The target is antibiotic biosynthesis monooxygenase from a Gammaproteobacteria bacterium.

Target sequence: MIALLAKMSVVEGREAEFEAVMGELIASVRANEPGNKLYTLVKNDSGYTVMELYENQEALVAHGQSEHFRAAGPKFAGLLAGRPELQQFEVVA

Starting nanobody, numbered sequentially along its chain: QVQLAESGGGLVQAGGSLRLSCAASGRTDSIFQMGWFRQAPGKERDFVAGIALFLDFTYYADSVKGRFTITRDNYKNTLYLQMDSLKPEDTAVYYCKGYYYDSDTGEDEAVWGQGTLVTVSS

Co-folded model of the target and the binder:
């Protein structure tokens, strides 16, 4: 099982738009990716993080190749203040 | 509105390395996702590695993970595939694929390069 944390920097004032785009993507992932075990947007004082769990590498590739993930890409234009910081983990327990 | 051109293929011994390049031209600012695919003789075109540009997200087929690295040079609008620890099974024509927004059609479009041959000898 593979875990990802994607730290997302959002342009000040564009948070509601970012959350709307993420909400659509999350719904699509949950509906269409049986190999995804978790896909959720969280936040704290440091900003937004997307938490993701995949059954295996094949499921992660299926996510990257999905039509709904590809369609979401252009919708982030102008919403991100910098490069996302992605960390990948092996699930040990 | 986007054109892709691969280069860097060739003949290499098993265990060797190659770096493939994919130069993008045209409306390169409209590209939002790119990847590498390969087609061995008599086989279908298989996914190798991809990158979602706005999310800086990279992903790899199981067969190449840990051996191949996809990277991008923003200044040159060029996608790279660093291929290390090459095996005879990696012999294929390697294709670059891009997805971009076409303002003329109002839709997302896909484009392929012409391919570059990689031959790995045992």
């Amino acid at each position: 099982m593979i875990a990802l944390l994607a730290k997302m920097s959002v342009v000040e004032g564009r948070e509601a738009e970012f959350e709307a785009v993420m909400g659509e993507l999350i719904a699509s992932v949950r509906a269409n990716e049986p190999g995804n075990k978790l896909y959720t947007l969280v936040k704290n004082d440091s900003g937004y993080t997307v938490m993701e769990l995949y059954e295996n590498q094949e499921a992660l590739v299926a996510h990257g190749q999905s039509e709904h993930f590809r369609a979401a890409g252009p919708k982030f234009a102008g919403l991100l203040a910098g490069r996302p910081e992605l960390q990948q983990f092996e699930v040990v327990a | 509105q986007v054109q892709l051109a691969e280069s860097g293929g060739g003949l290499v011994q098993a265990g060797g390395s190659l770096r493939l390049s994919c130069a993008a031209s045209g409306r390169t600012d409209s590209i939002f996702q790119m990847g590498w695919f390969r087609q061995a003789p008599g086989k279908e075109r298989d996914f190798v590695a991809g990158i979602a540009l706005f999310l800086d997200f990279t992903y790899y087929a199981d067969s190449v993970k840990g051996r191949f690295t996809i990277t991008r040079d923003n200044y040159k609008n060029t996608l790279y595939l660093q291929m290390d620890s090459l095996k005879p099974e990696d012999t294929a024509v390697y294709y670059c694929k891009g997805y971009y927004y076409d303002s003329d059609t109002g839709e997302d479009e896909a484009v392929w390069g012409q391919g570059t041959l990689v031959t790995v000898s045992s």

Nothing here comes from experiment: structures and binding effects alike are computational predictions.

## Design 1: D56G and F57L

In silico, swapping D56G and F57L into the binder's CDR2 should sharply lower affinity. D56 only grazes the target's R83 and P84, but F57 nestles among its L4, L60, H63, F69 and L86. The variant has no reliable pose, so the contacts cannot separate the effects of a smaller side chain and a floppier backbone. The starting nanobody remains the incumbent, the best design so far.

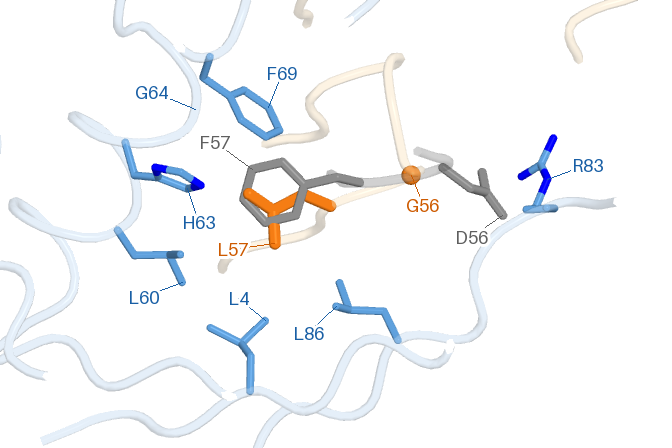
F57L and D56G near the target's L4, F69, R83 and L86, with old side chains gray, new ones orange and target residues blue. In every panel, a dashed line is a polar contact in that particular model; only those that persist from model to model count as bonds in the text.

## Design 2: D56G and Y59V

After D56G and Y59V, the binder is predicted to hold on far more loosely than the incumbent. Y59, in CDR2, rests against the target's G64 and hydrogen-bonds to its backbone. Valine's side chain cannot make that bond, a plausible cost, although D56G may contribute and no clear pose emerges.

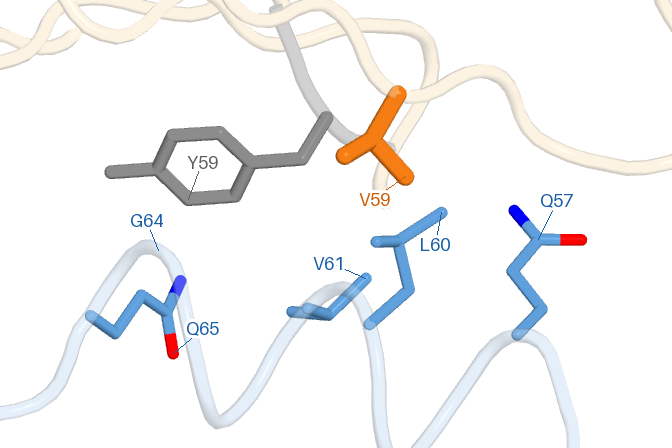
Y59V beside the target's V61, G64 and Q65.

## Design 3: Q33Y and Y99Q

Q33Y with Y99Q is computed to bind worse than the incumbent. The binder's Q33, in CDR1, hydrogen-bonds to the backbone of target G64, and both it and Y99, in CDR3, touch target R70. Trading amide for ring and ring for amide may spoil both fits, but the new placement is uncertain.

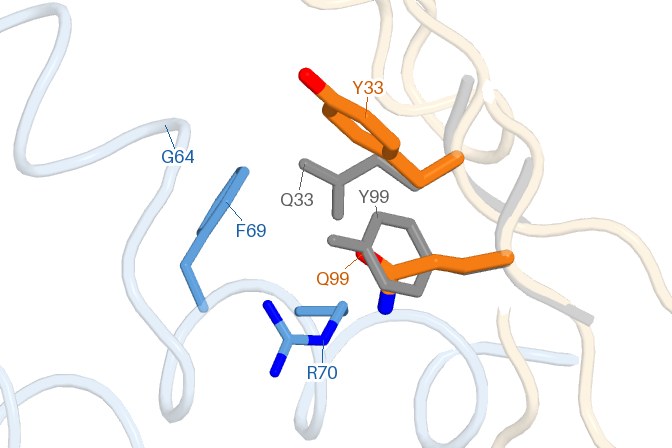
Q33Y and Y99Q, overlaid on the earlier pose, near the target's G64, F69 and R70.

## Design 4: A52S and Y99R

With A52S and Y99R, predicted binding heads steeply downward. A52, in CDR2, touches the target's F69, a greasy neighbor for serine's hydroxyl. Arginine at 99 would bring positive charge toward target R70. Either could hurt, and there is no trustworthy pose to consult.

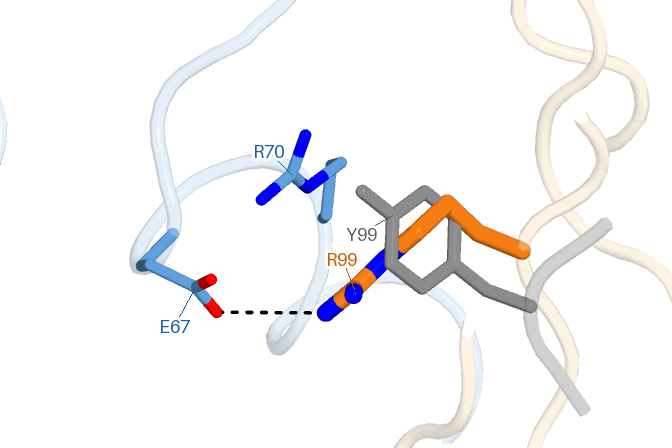
Y99R near the target's E67 and R70.

## Design 5: F54H

Predicted affinity following F54H falls far below the incumbent's. F54, in CDR2, lies against the target's G73, where the absence of a side chain exposes the helix surface. The variant finds no convincing pose, perhaps because histidine is too polar for this spot.

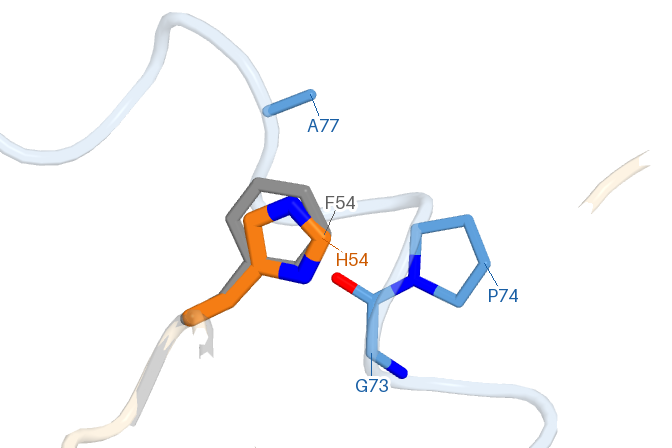
F54H, overlaid on the earlier pose, near the target's G73, P74 and A77.

## Design 6: F32I and Y59P

F32I and Y59P are expected to undermine the interaction severely. F32, in CDR1, leans on the target's R70 and P74, and isoleucine lacks its flat face. Proline at 59 gives up the hydrogen bond to G64 and constrains the backbone. With the pose unresolved, neither swap can be singled out.

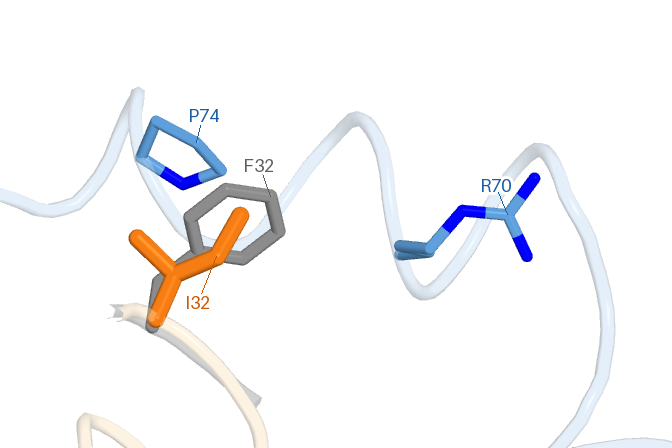
F32I, overlaid on the earlier pose, beside the target's R70 and P74.

## Design 7: F32Y and F57Y

In silico, F32Y and F57Y should lower affinity. Y32 still meets the target's R70 and P74, and Y57 keeps the same neighbors, so the contacts don't explain the decline. Burying a hydroxyl in the largely nonpolar pocket around 57 is one possible cost.

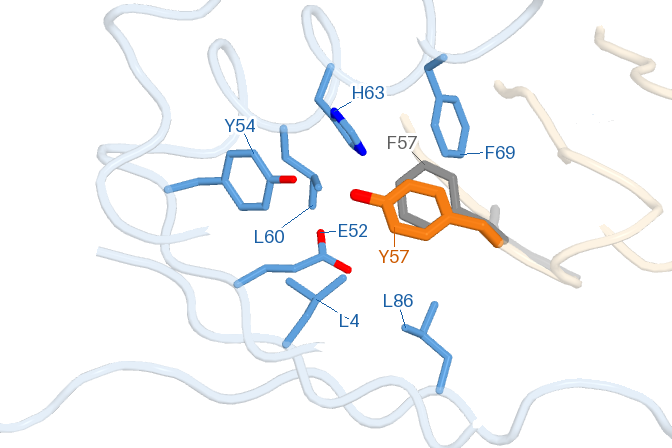
F57Y among the target's L4, L60, H63, F69 and L86.

## Design 8: F54V

After F54V, the modelled binder grips more tightly than the incumbent. Valine keeps the contact with the target's G73 and adds F76. Set beside F54H, this suggests that nonpolar character matters more here than having a ring. F54V carries forward as the new incumbent.

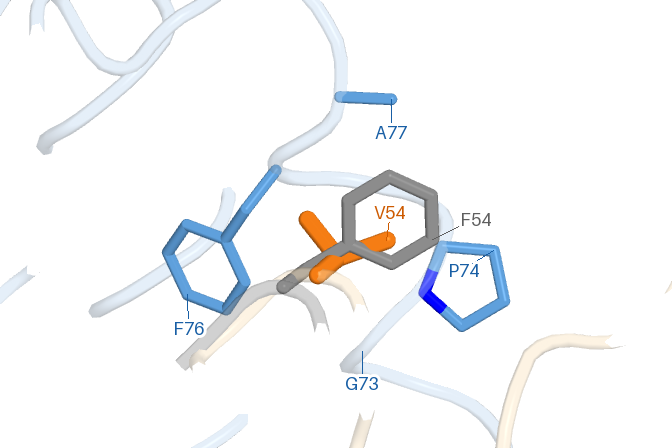
F54V beside the target's G73, P74, F76 and A77.

## Design 9: A52S and F57L

Against the new incumbent, A52S with F57L is computed to bind far worse. Both original side chains touch the target's F69, and the swaps make one more polar and the other smaller. No dependable pose shows which change matters.

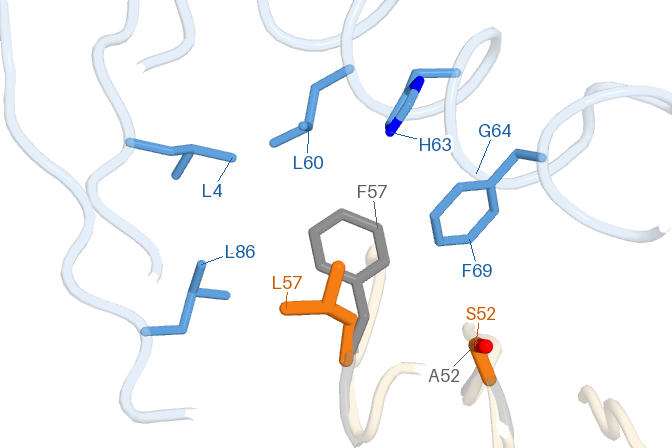
F57L and A52S, overlaid on the earlier pose, near the target's L60, H63, F69 and L86.

## Design 10: L55M

L55M sends predicted binding sharply downward. In CDR2, the longer, more flexible methionine touches the target's F69 and F76, just as leucine does. The contacts leave this loss unexplained.

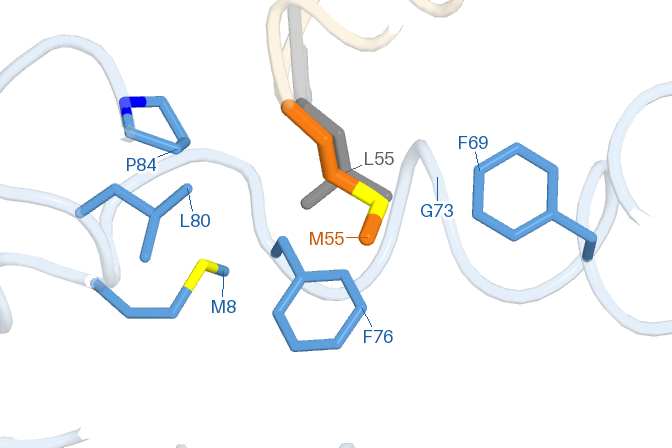
L55M near the target's M8, F69, F76 and P84.

## Design 11: D56Q and Y59N

Following D56Q and Y59N, computed affinity decreases greatly. In the incumbent, D56 forms a salt bridge with the target's R83, which neutral glutamine cannot reproduce. Asparagine at 59 may be too short to bond to G64. Both explanations are tentative, since the variant cannot be placed reliably.

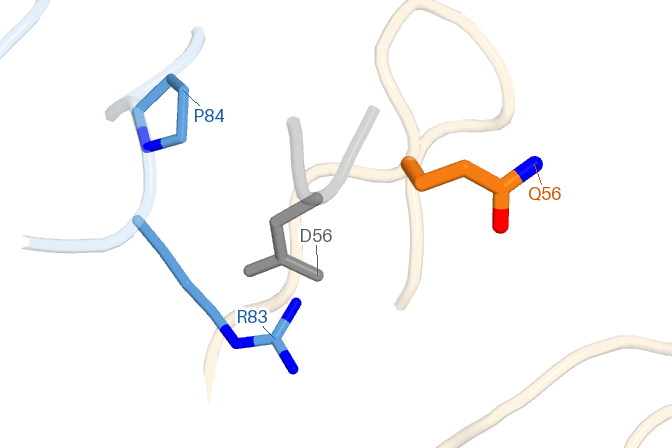
D56Q beside the target's R83 and P84.

## Design 12: V54F and D108I

V54F and D108I are predicted to reinforce the interaction. In CDR3, D108 has no lasting target contact, whereas isoleucine settles against the target's R70 and P74, whose carbon-rich portions suit a hydrophobic partner. The restored F54 now touches F69 as well as G73 and F76.

Elsewhere, binder F32 gains G73, Y99 hydrogen-bonds to R70, and L55 gains M8 while losing F76. This design differs from the start only by D108I, so that swap accounts for its advantage over the start. It becomes the incumbent, with F54 and I108.

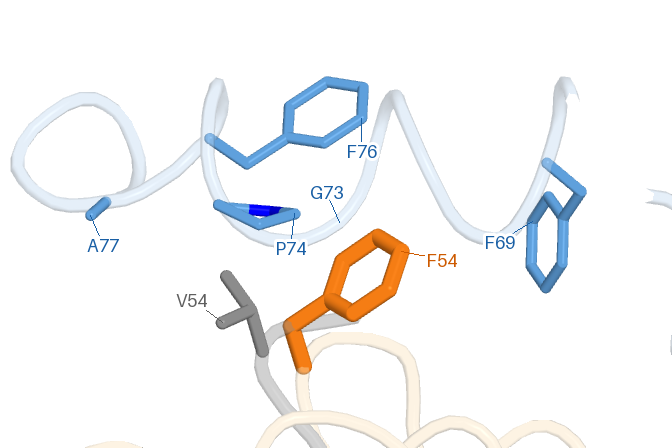
V54F beside the target's F69, G73, P74 and F76.

## Design 13: F57L and I108T

In silico, F57L and I108T should weaken binding. L57 keeps the target's F69 and L86 but loses L4, L60 and H63. The smaller, more polar T108 loses R70 and only brushes P74. Binder Y59 picks up target V61, apparently too little to compensate.

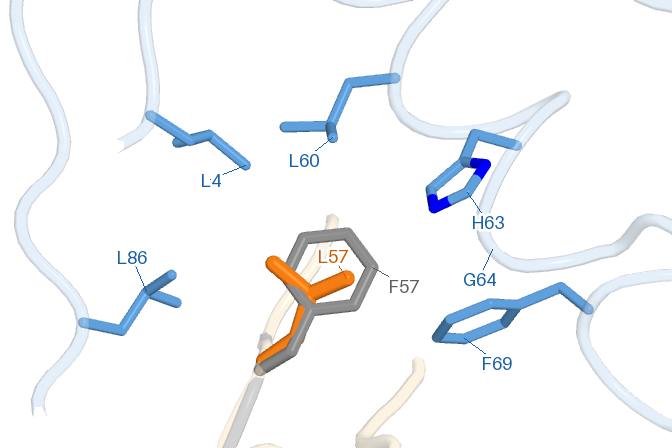
F57L among the target's L4, L60, H63, F69 and L86.

## Design 14: Y101R and I108Q

After Y101R and I108Q, the binder is expected to hold on much more loosely. In CDR3, Y101 rests on the target's P74, which arginine scarcely reaches. Q108 keeps R70 but also lets go of P74. Binder F32 loses G73 and L55 loses M8, although D56 gains a contact with R83. Stripping nonpolar cover from the proline is a likely cost.

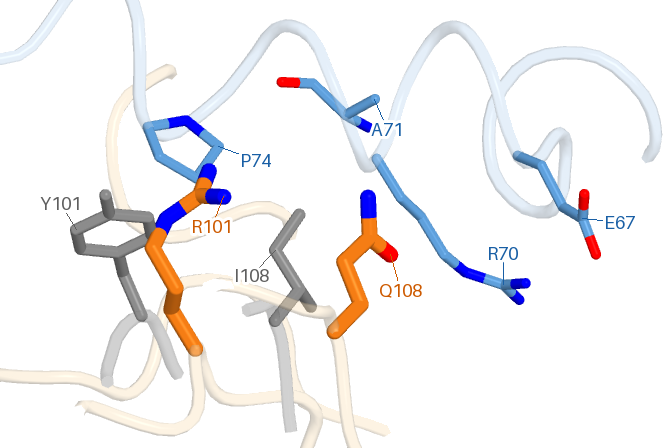
I108Q and Y101R near the target's E67, R70, A71 and P74.

## Design 15: Q33L

Q33L is computed to bind far worse than the incumbent, and its pose is uncertain. Leucine has similar bulk to glutamine but no amide to bond with the backbone of target G64. This lone swap suggests that the hydrogen bond matters, consistent with the design containing Q33Y.

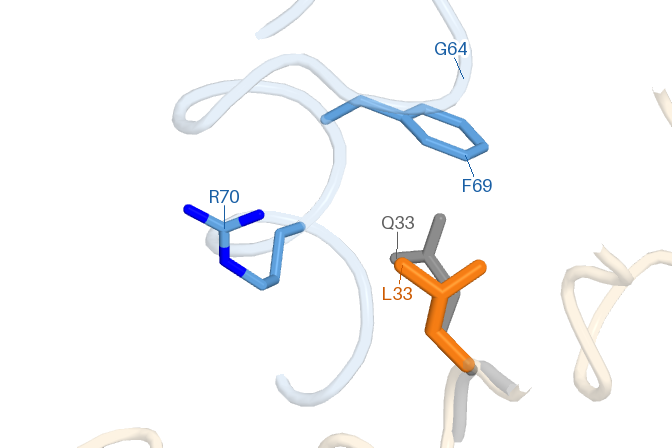
Q33L, overlaid on the earlier pose, near the target's G64, F69 and R70.

## Design 16: L55M and F57L

With L55M and F57L together, predicted binding moves upward. M55 keeps the target's M8 and F69 but gives up P84, which binder D56 now touches. L57 retains F69 and L86 while losing L4, L60 and H63.

These contacts don't explain the gain. L55M loses alone on the V54 background, and F57L loses with each of its other partners. The pair may let CDR2 settle differently, but neither swap earns the credit alone. Both carry forward.

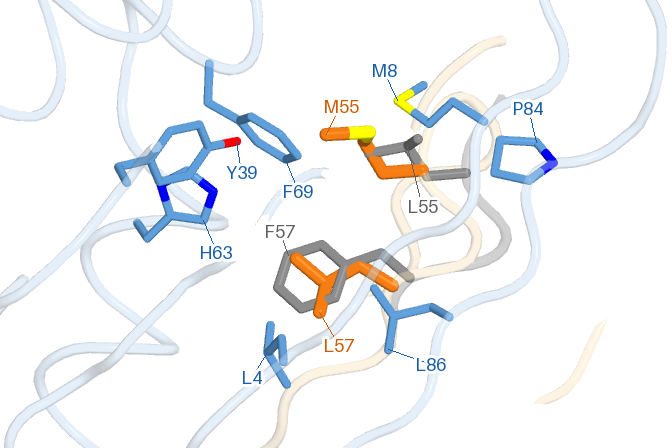
F57L and L55M near the target's L4, M8, F69, P84 and L86.

## What this target wants

Design 16 is the best overall. It carries L55M, F57L and D108I, has a confidently modelled interface, and is predicted to bind far better than the start.

Final sequence: QVQLAESGGGLVQAGGSLRLSCAASGRTDSIFQMGWFRQAPGKERDFVAGIALFMDLTYYADSVKGRFTITRDNYKNTLYLQMDSLKPEDTAVYYCKGYYYDSDTGEIEAVWGQGTLVTVSS

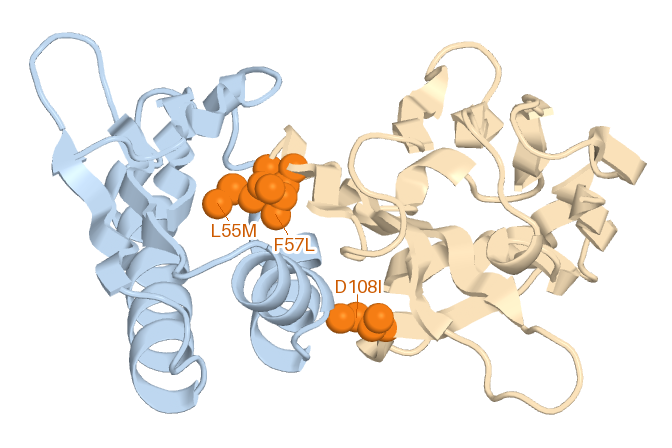
The whole final complex, with the target pale blue, the binder pale orange and side chains that differ from the start as orange spheres.

The predictions favor a nonpolar CDR2 face around the target's F69: small alanine at 52, phenylalanine or valine at 54, and M55 paired with L57. Around the target's R70 and P74, they favor aromatic F32, Y99 and Y101 alongside hydrophobic I108.

They also favor keeping the binder's polar anchors: Q33 and Y59 bond to the backbone of target G64, and D56 pairs with R83. The framework adds contacts that no swap tests, with F47 against target V61 and Q65, and Y60, D62 and K65 around Q57.

On this evidence, avoid removing those anchors or putting polar side chains at 52, 54 or 108, bearing in mind that much of the support comes from paired swaps. Judge changes at 55 and 57 together, since their predicted value depends on the rest of the design.